# Designing a minibinder for a GNAT family N-acetyltransferase

How can a small protein cover exposed hydrophobic side chains while satisfying the backbone groups and charges among them? That is the problem posed by this site on a GNAT family N-acetyltransferase from Bacillaceae, where strands, loops and helices meet.

Target sequence: MLFQIVNLFPIIAEIDGKPASISGMALFKRPPYPENPQGLEAYILNMYTLPEYRGKGLAGKLLECCIEESKQSGVKRIWLHATEAGEPLYAKMGFIKKNNEMEKFLQEGSKESTPSIQ

Starting 64-residue binder: SKEEKFKEILSDIAKYVESDIKKGKSYFEGIEQSPEQSLENLKAIINGPSSNYEELQKSIRRIN

Predicted structure:
């Protein structure tokens, strides 16, 4: 039985003492490889900006915080699923679109209630 | 308490996401994700163990 432990680590932006935006990082561990000897990766999710703070570039600033936190934690690979509209923001931040990912949803093996992280 | 403030902030954000879901809106800064799954993720943080309280406090960043 394979078991993956995933930590969801929030980063919150405040403006004038009030919450404005949030991002989450789901931390994963995989087998080491030369570019990532510790095997630590972060997945970016929950990038939400409250209505009165939208249109001010907070997503980019918050992502910079996520990148810095990842560096301090020994994470060597950060990834996310971008919408088409979001691709220019993330490309400017150095993300590279990956075209070779394949997925298969498995539904017939279990009806158990199991937490899922995406 | 600082832990209580942190959880209060997350709860306020979760309420906004929940309101967006009820209004049929979705706004997630160019990231492909389910609004319902995002709400579940926030609730998991709010209700989960706070074994590293000081690490959670480092998650708050002041901008401008």
């Amino acid at each position: 039985m394979l078991f993956q432990i995933v930590n969801l680590f929030p980063i919150i932006a405040e403006i004038d003492g009030k919450p404005a935006s949030i991002s989450g990082m789901a931390l994963f561990k995989r087998p080491p490889y030369p570019e990532n000897p510790q095997g630590l990766e972060a997945y970016i999710l929950n990038m939400y900006t409250l209505p009165e703070y939208r249109g001010k570039g907070l997503a980019g600033k918050l992502l910079e915080c996520c990148i810095e936190e990842s560096k301090q934690s020994g994470v060597k690979r950060i990834w996310l699923h971008a919408t088409e509209a979001g691709e220019p923001l993330y490309a400017k931040m150095g993300f590279i679109k990956k075209n070779n990912e394949m997925e298969k949803f498995l539904q017939e093996g279990s009806k158990e209630s199991t937490p899922s992280i995406q | 308490s600082k832990e209580e403030k942190f959880k209060e902030i997350l709860s306020d954000i979760a309420k906004y996401v929940e309101s967006d879901i009820k209004k049929g809106k979705s706004y997630f800064e160019g990231i492909e994700q389910s609004p319902e799954q995002s709400l579940e993720n926030l609730k998991a943080i709010i209700n989960g163990p706070s074994s590293n309280y000081e690490e959670l406090q480092k998650s708050i960043r002041r901008i401008n």

All structures and binding effects here are computed, so they are presumably fair estimates but are not measurements. Each trial makes substitutions in the incumbent, the best design so far, and is compared with it.

## I13T and Q33R

Is binding to the target worse or better with I13T and Q33R?

Prediction: Far worse, and the incumbent stays. In the binder's first helix, Ile13 rests against target Ile22, while loop residue Gln33 hydrogen-bonds to the backbone of target Asn46. The variant cannot be placed reliably on the target. Threonine offers less hydrophobic surface and arginine adds bulk and charge, so either could be responsible.

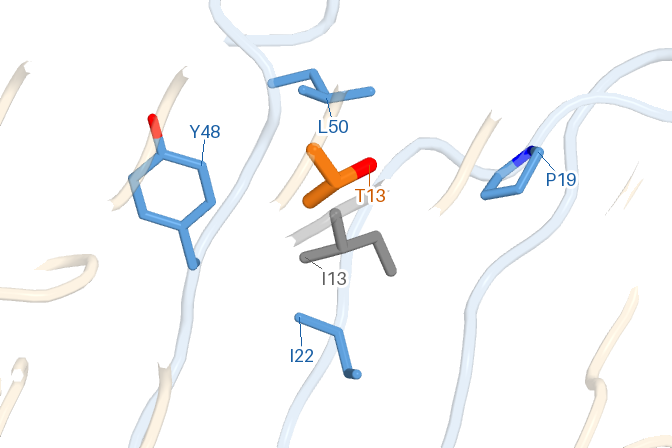
I13T beside target Pro19, Ile22, Tyr48 and Leu50, with the old side chain gray, the new one orange and target residues blue. The close-ups each come from a single predicted structure, whose polar contacts are dashed; only those that persist from model to model count as bonds in the text.

## L10W

Would you expect L10W to destabilise the binder–target complex?

Prediction: Yes, the complex is likely destabilised, so leucine stays. Binder Leu10, in the first helix, lies against target Ile12. No dependable arrangement emerges with tryptophan, whose broad ring may not fit there.

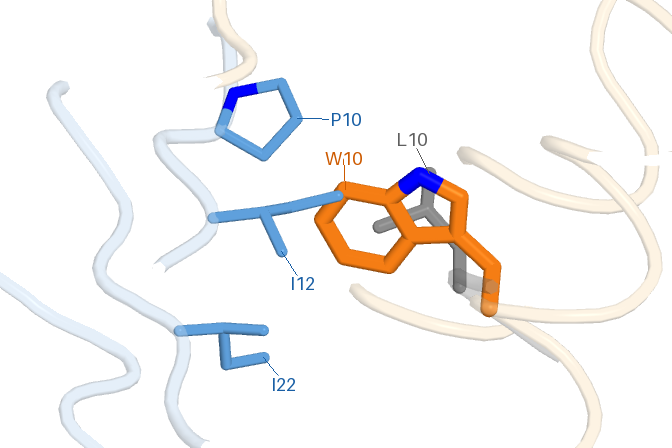
L10W beside target Pro10, Ile12 and Ile22.

## I31W

Is I31W bad news for binding?

Prediction: Yes, binding is expected to suffer, and the substitution is dropped. Ile31, in the binder's loop, nestles against target Met47 and Tyr90. Tryptophan leaves the binder's placement uncertain, perhaps because a rigid ring cannot mimic a compact, branched chain.

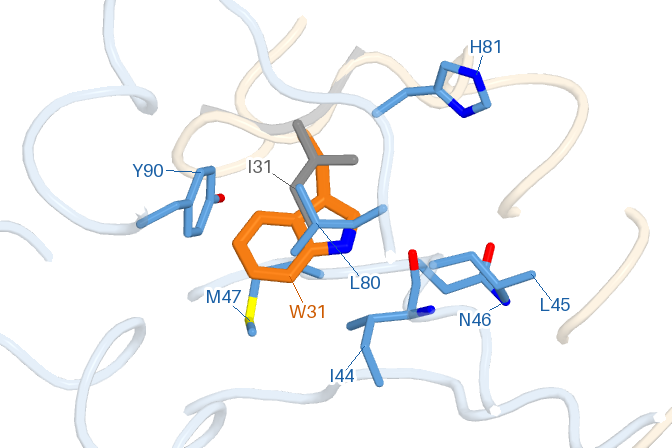
I31W amid target Ile44, Met47, Leu80 and Tyr90.

## S59M

Is S59M favourable or unfavourable for binding?

Prediction: Favourable, and the variant becomes the incumbent. Ser59, in the binder's third helix, touches target Ile11 and hydrogen-bonds to the backbone of target Pro10. Methionine instead packs against target Phe9 and Pro10, keeping the backbone bond to Ile12. Binder Gln33 also gains a hydrogen bond to target Asn46. The added hydrophobic coverage plausibly outweighs serine's lost bond.

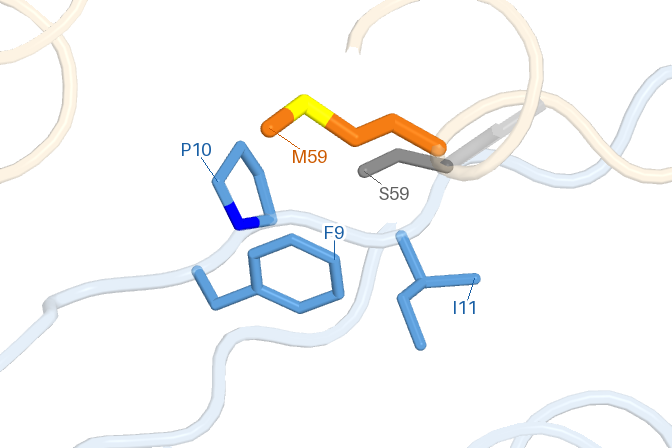
S59M beside target Phe9, Pro10 and Ile11.

## R61Y

Does R61Y make the binder–target association less stable?

Prediction: Yes, the modelled association becomes less stable, so arginine stays. Arg61, on the binder's strand, pairs its backbone with target Ile12 and Glu14, touches Cys65 and forms a salt bridge with Glu69. Tyrosine keeps the pairing and adds contact with target Ile11, but offers Glu69 only a hydrogen bond. Binder Met59 also leaves target Pro10. The missing positive charge probably matters.

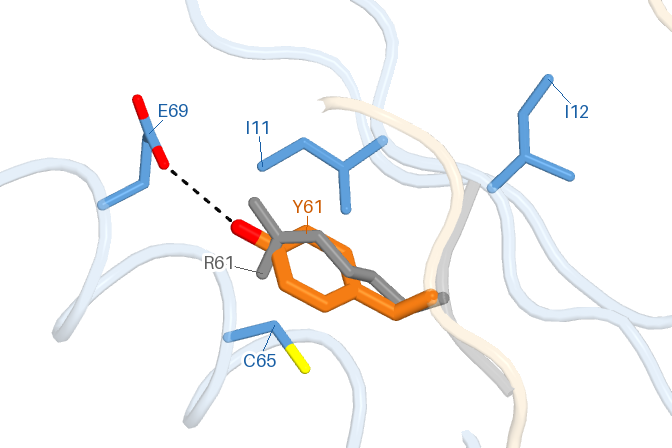
R61Y beside target Ile11, Ile12, Cys65 and Glu69.

## I31F

If the binder carried I31F, would its binding get stronger?

Prediction: No, it is expected to weaken greatly, and isoleucine remains. Phenylalanine keeps the contacts with target Met47, Leu80 and Tyr90 and adds Ile44. However, binder Gln33 loses a hydrogen bond to target Asn46, and binder Glu29 trades packing against target Met47 for a bond to the Ala59 backbone. Both aromatic replacements fare poorly, suggesting that rings here disturb the loop.

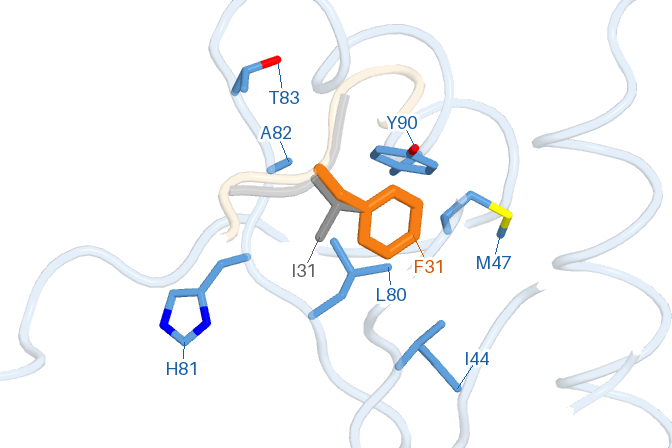
I31F amid target Ile44, Met47, Leu80 and Tyr90.

## Y16F and G30S

Is binding worse or better with Y16F and G30S?

Prediction: Far worse, so neither is kept. Tyr16, in the binder's first helix, covers target Tyr48, Leu50 and Pro51, while the loop's Gly30 hydrogen-bonds through its backbone to target Thr83. The variant has no trustworthy bound structure. Serine may restrict the loop, but its effect cannot be separated from losing tyrosine's hydroxyl.

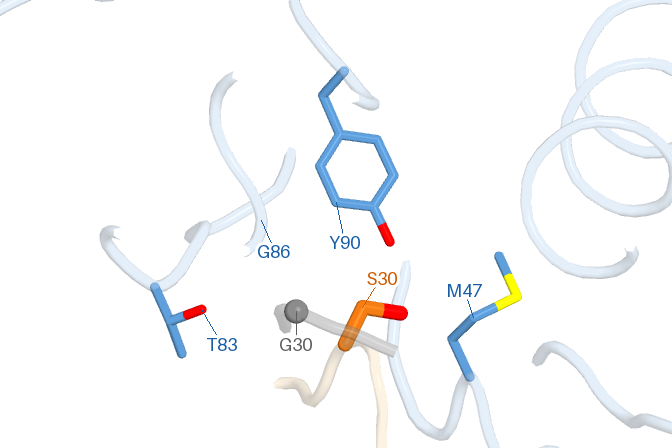
G30S, with the variant laid onto the incumbent's pose, near target Met47, Thr83, Gly86 and Tyr90.

## N41K

Would you expect N41K to destabilise the complex?

Prediction: Yes, likely severely, and the incumbent stands. Asn41, in the binder's second helix, only grazes target Leu8, Leu45 and Asn46, yet lysine leaves no convincing bound arrangement. Such light contacts do not explain so large a loss.

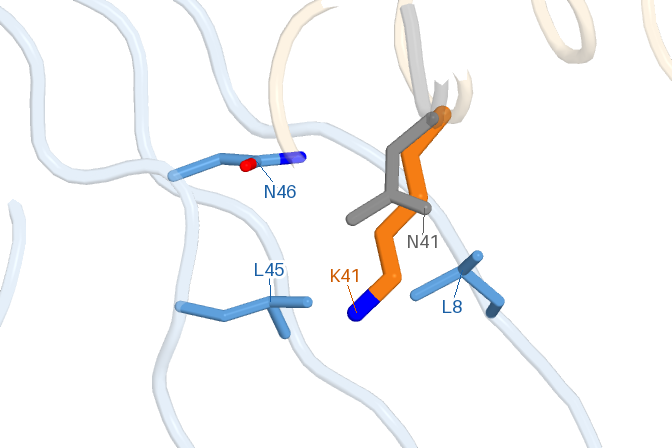
N41K beside target Leu8, Leu45 and Asn46.

## G30Q

Is G30Q bad news for binding?

Prediction: Yes, computed binding suffers badly, so glycine stays. Binder Gly30 makes backbone hydrogen bonds to target Thr83, whereas the glutamine variant cannot be positioned with confidence. Together with the serine trial, this suggests that the loop needs glycine's small size or unusual backbone freedom.

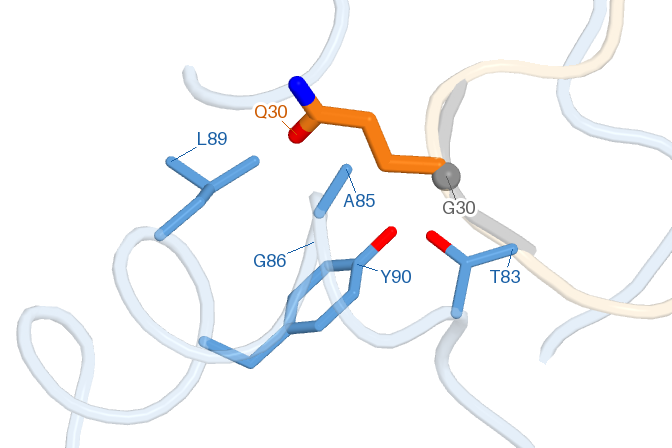
G30Q near target Thr83, Gly86, Leu89 and Tyr90.

## S38M

Is S38M favourable or unfavourable for binding?

Prediction: Favourable, and it is carried forward. Ser38, in the binder's second helix, hydrogen-bonds to target Asn46. Methionine instead lies against both Asn46 and Tyr48 of the target, while binder Gln33 shifts a hydrogen bond from target Asn46 to the Met47 backbone. A long, flexible, nonpolar chain probably helps by reaching the tyrosine.

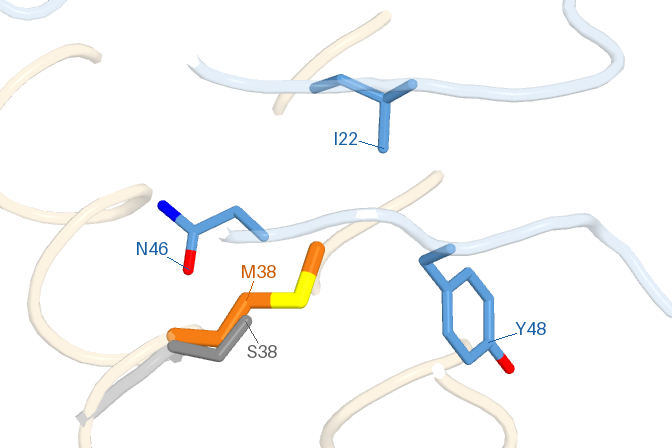
S38M beside target Ile22, Asn46 and Tyr48.

## Y16R and R61L

Do Y16R and R61L make the association less stable?

Prediction: Yes, modelled stability falls, and both are dropped. Replacing binder Tyr16 with arginine keeps contact with target Leu50 and adds a salt bridge to Glu52, but gives up Tyr48 and Pro51. Binder Leu61 retains the backbone pairing and touches target Lys61 and Cys65, but cannot form arginine's salt bridge to Glu69. Either loss might outweigh gains nearby, including a backbone bond from binder Ile63 to target Asp16.

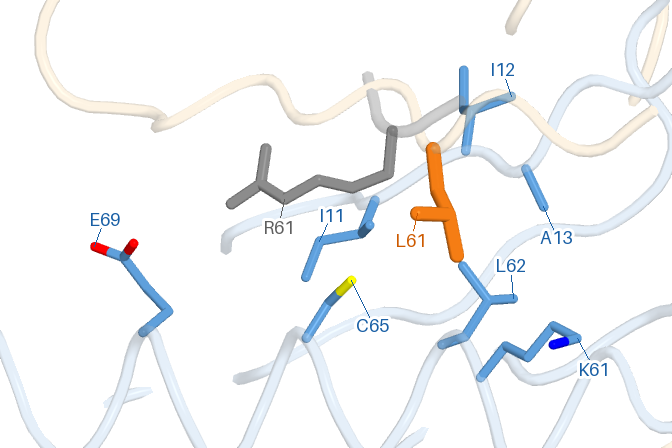
R61L near target Ile11, Lys61, Cys65 and Glu69.

## E32K and A44S

If the binder carried E32K and A44S, would its binding get stronger?

Prediction: Yes, it is expected to strengthen, and both join the incumbent. In the binder's loop, Lys32 keeps glutamate's packing and backbone bond with target His81. Position 44, in the second helix, makes no lasting target contact before or after. Binder Gln33 and Asn41 gain hydrogen bonds to target Asn46, with Gln33 releasing the target's Met47 backbone. The benefit may be indirect, and neither substitution can claim it alone.

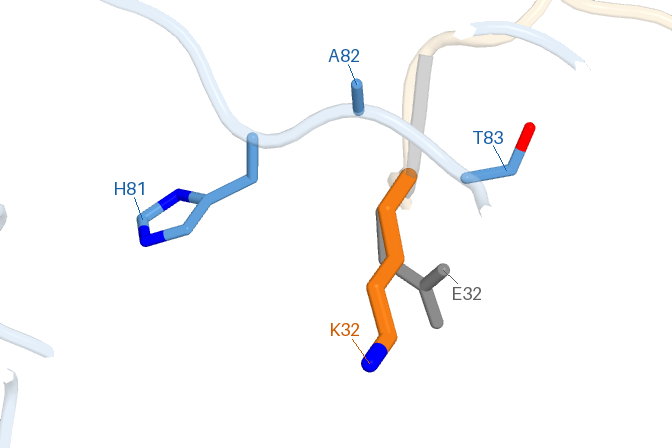
E32K beside target His81, Ala82 and Thr83.

## E29P

Is binding worse or better with E29P?

Prediction: Worse, so glutamate stays. Glu29, in the binder's loop, touches target Met47, Thr49 and Ala59 and hydrogen-bonds to Thr49. Proline preserves a backbone bond to target Tyr90 but loses Thr49 altogether, and binder Gln33 switches from target Asn46 back to Met47. Proline's lack of a polar side chain is a likely cause.

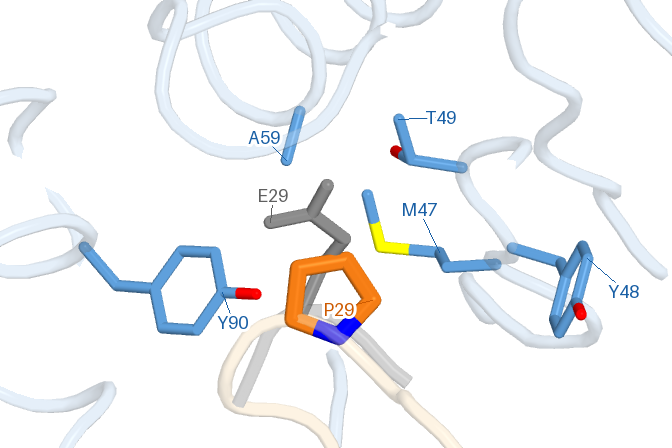
E29P amid target Met47, Thr49, Ala59 and Tyr90.

## I9L and D20E

Would you expect I9L and D20E to destabilise the complex?

Prediction: No, the complex is likely stabilised, and both are kept. In the binder's first helix, Leu9 retains isoleucine's contacts with target Ile12 and Pro19 and adds Lys18. Binder Glu20, like aspartate, hydrogen-bonds to target Tyr48 and pairs with Arg54's charge. Binder Lys5, Asp12 and Ile13 gain contacts with target Gly17, Pro19 and Ile12 respectively, although some packing is lost elsewhere. The helix may sit more snugly, through either substitution or both.

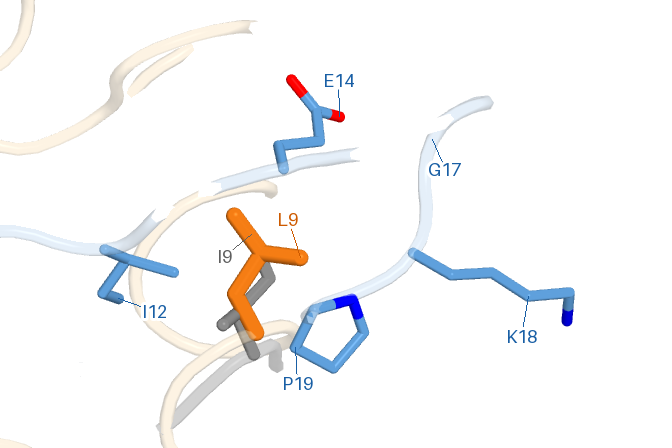
I9L beside target Ile12, Gly17, Lys18 and Pro19.

## F6G and N41R

Are F6G and N41R bad news for binding?

Prediction: Yes, computed binding suffers greatly, and the incumbent holds. Phe6, in the binder's first helix, covers target Pro10 and Ile12; glycine loses both and generally favours helices less. Binder Asn41 now touches target Leu8 and hydrogen-bonds to Asn46, contacts that arginine exchanges for Leu45. Both substitutions could contribute, and the earlier lysine result hints that long cations suit this position poorly.

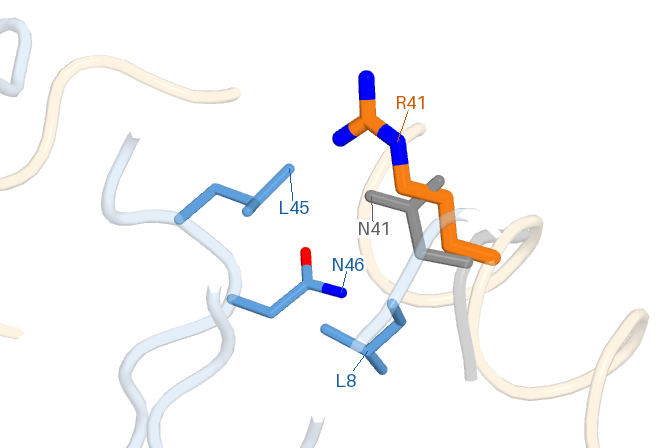
N41R beside target Leu8, Leu45 and Asn46.

## E29D and R62Y

Are E29D and R62Y together favourable or unfavourable for binding?

Prediction: Strongly unfavourable, so neither is adopted. The binder's shorter Asp29 still hydrogen-bonds to target Thr49 and adds a bond to the Tyr48 backbone, but loses glutamate's contact with Met47. On the binder's strand, Tyr62 rests against target Glu14, which arginine only brushes, and binder Asn41 loses target Leu8. Reduced reach or removing a positive charge near Glu14 might matter, but the contacts do not clearly explain so large a drop.

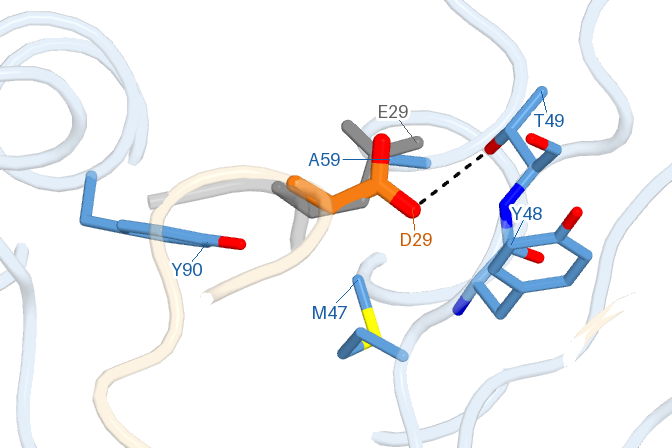
E29D amid target Met47, Tyr48, Thr49 and Ala59.

## The resulting design

The best design carries I9L, D20E, E32K, S38M, A44S and S59M. It is predicted to bind far better than the start, with a confidently modelled interface.

Final sequence: SKEEKFKELLSDIAKYVESEIKKGKSYFEGIKQSPEQMLENLKSIINGPSSNYEELQKMIRRIN

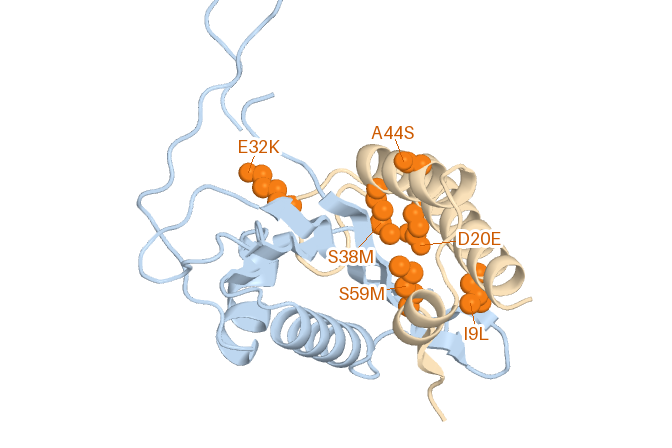
The final complex, with the target pale blue, the binder pale orange and side chains that differ from the start as orange spheres.

## What this target wants

The predictions favour hydrophobic coverage of the target's strands by binder Phe6, Leu9, Leu10, Ile13 and Met59. Target Tyr48 is met by the binder's aromatic Tyr16, flexible Met38 and acidic Glu20, which also pairs with target Arg54. On the binder's strand, they favour backbone pairing with target Ile12 and Glu14, and a positive Arg61 facing target Glu69.

In the binder's loop, the preferred residues are glutamate at 29 to reach target Thr49, glycine at 30 and branched, aliphatic isoleucine at 31. The predictions argue against tryptophan at binder position 10, proline at 29, side chains at 30, aromatic rings at 31, long cations in place of Asn41 and loss of the charge at 61.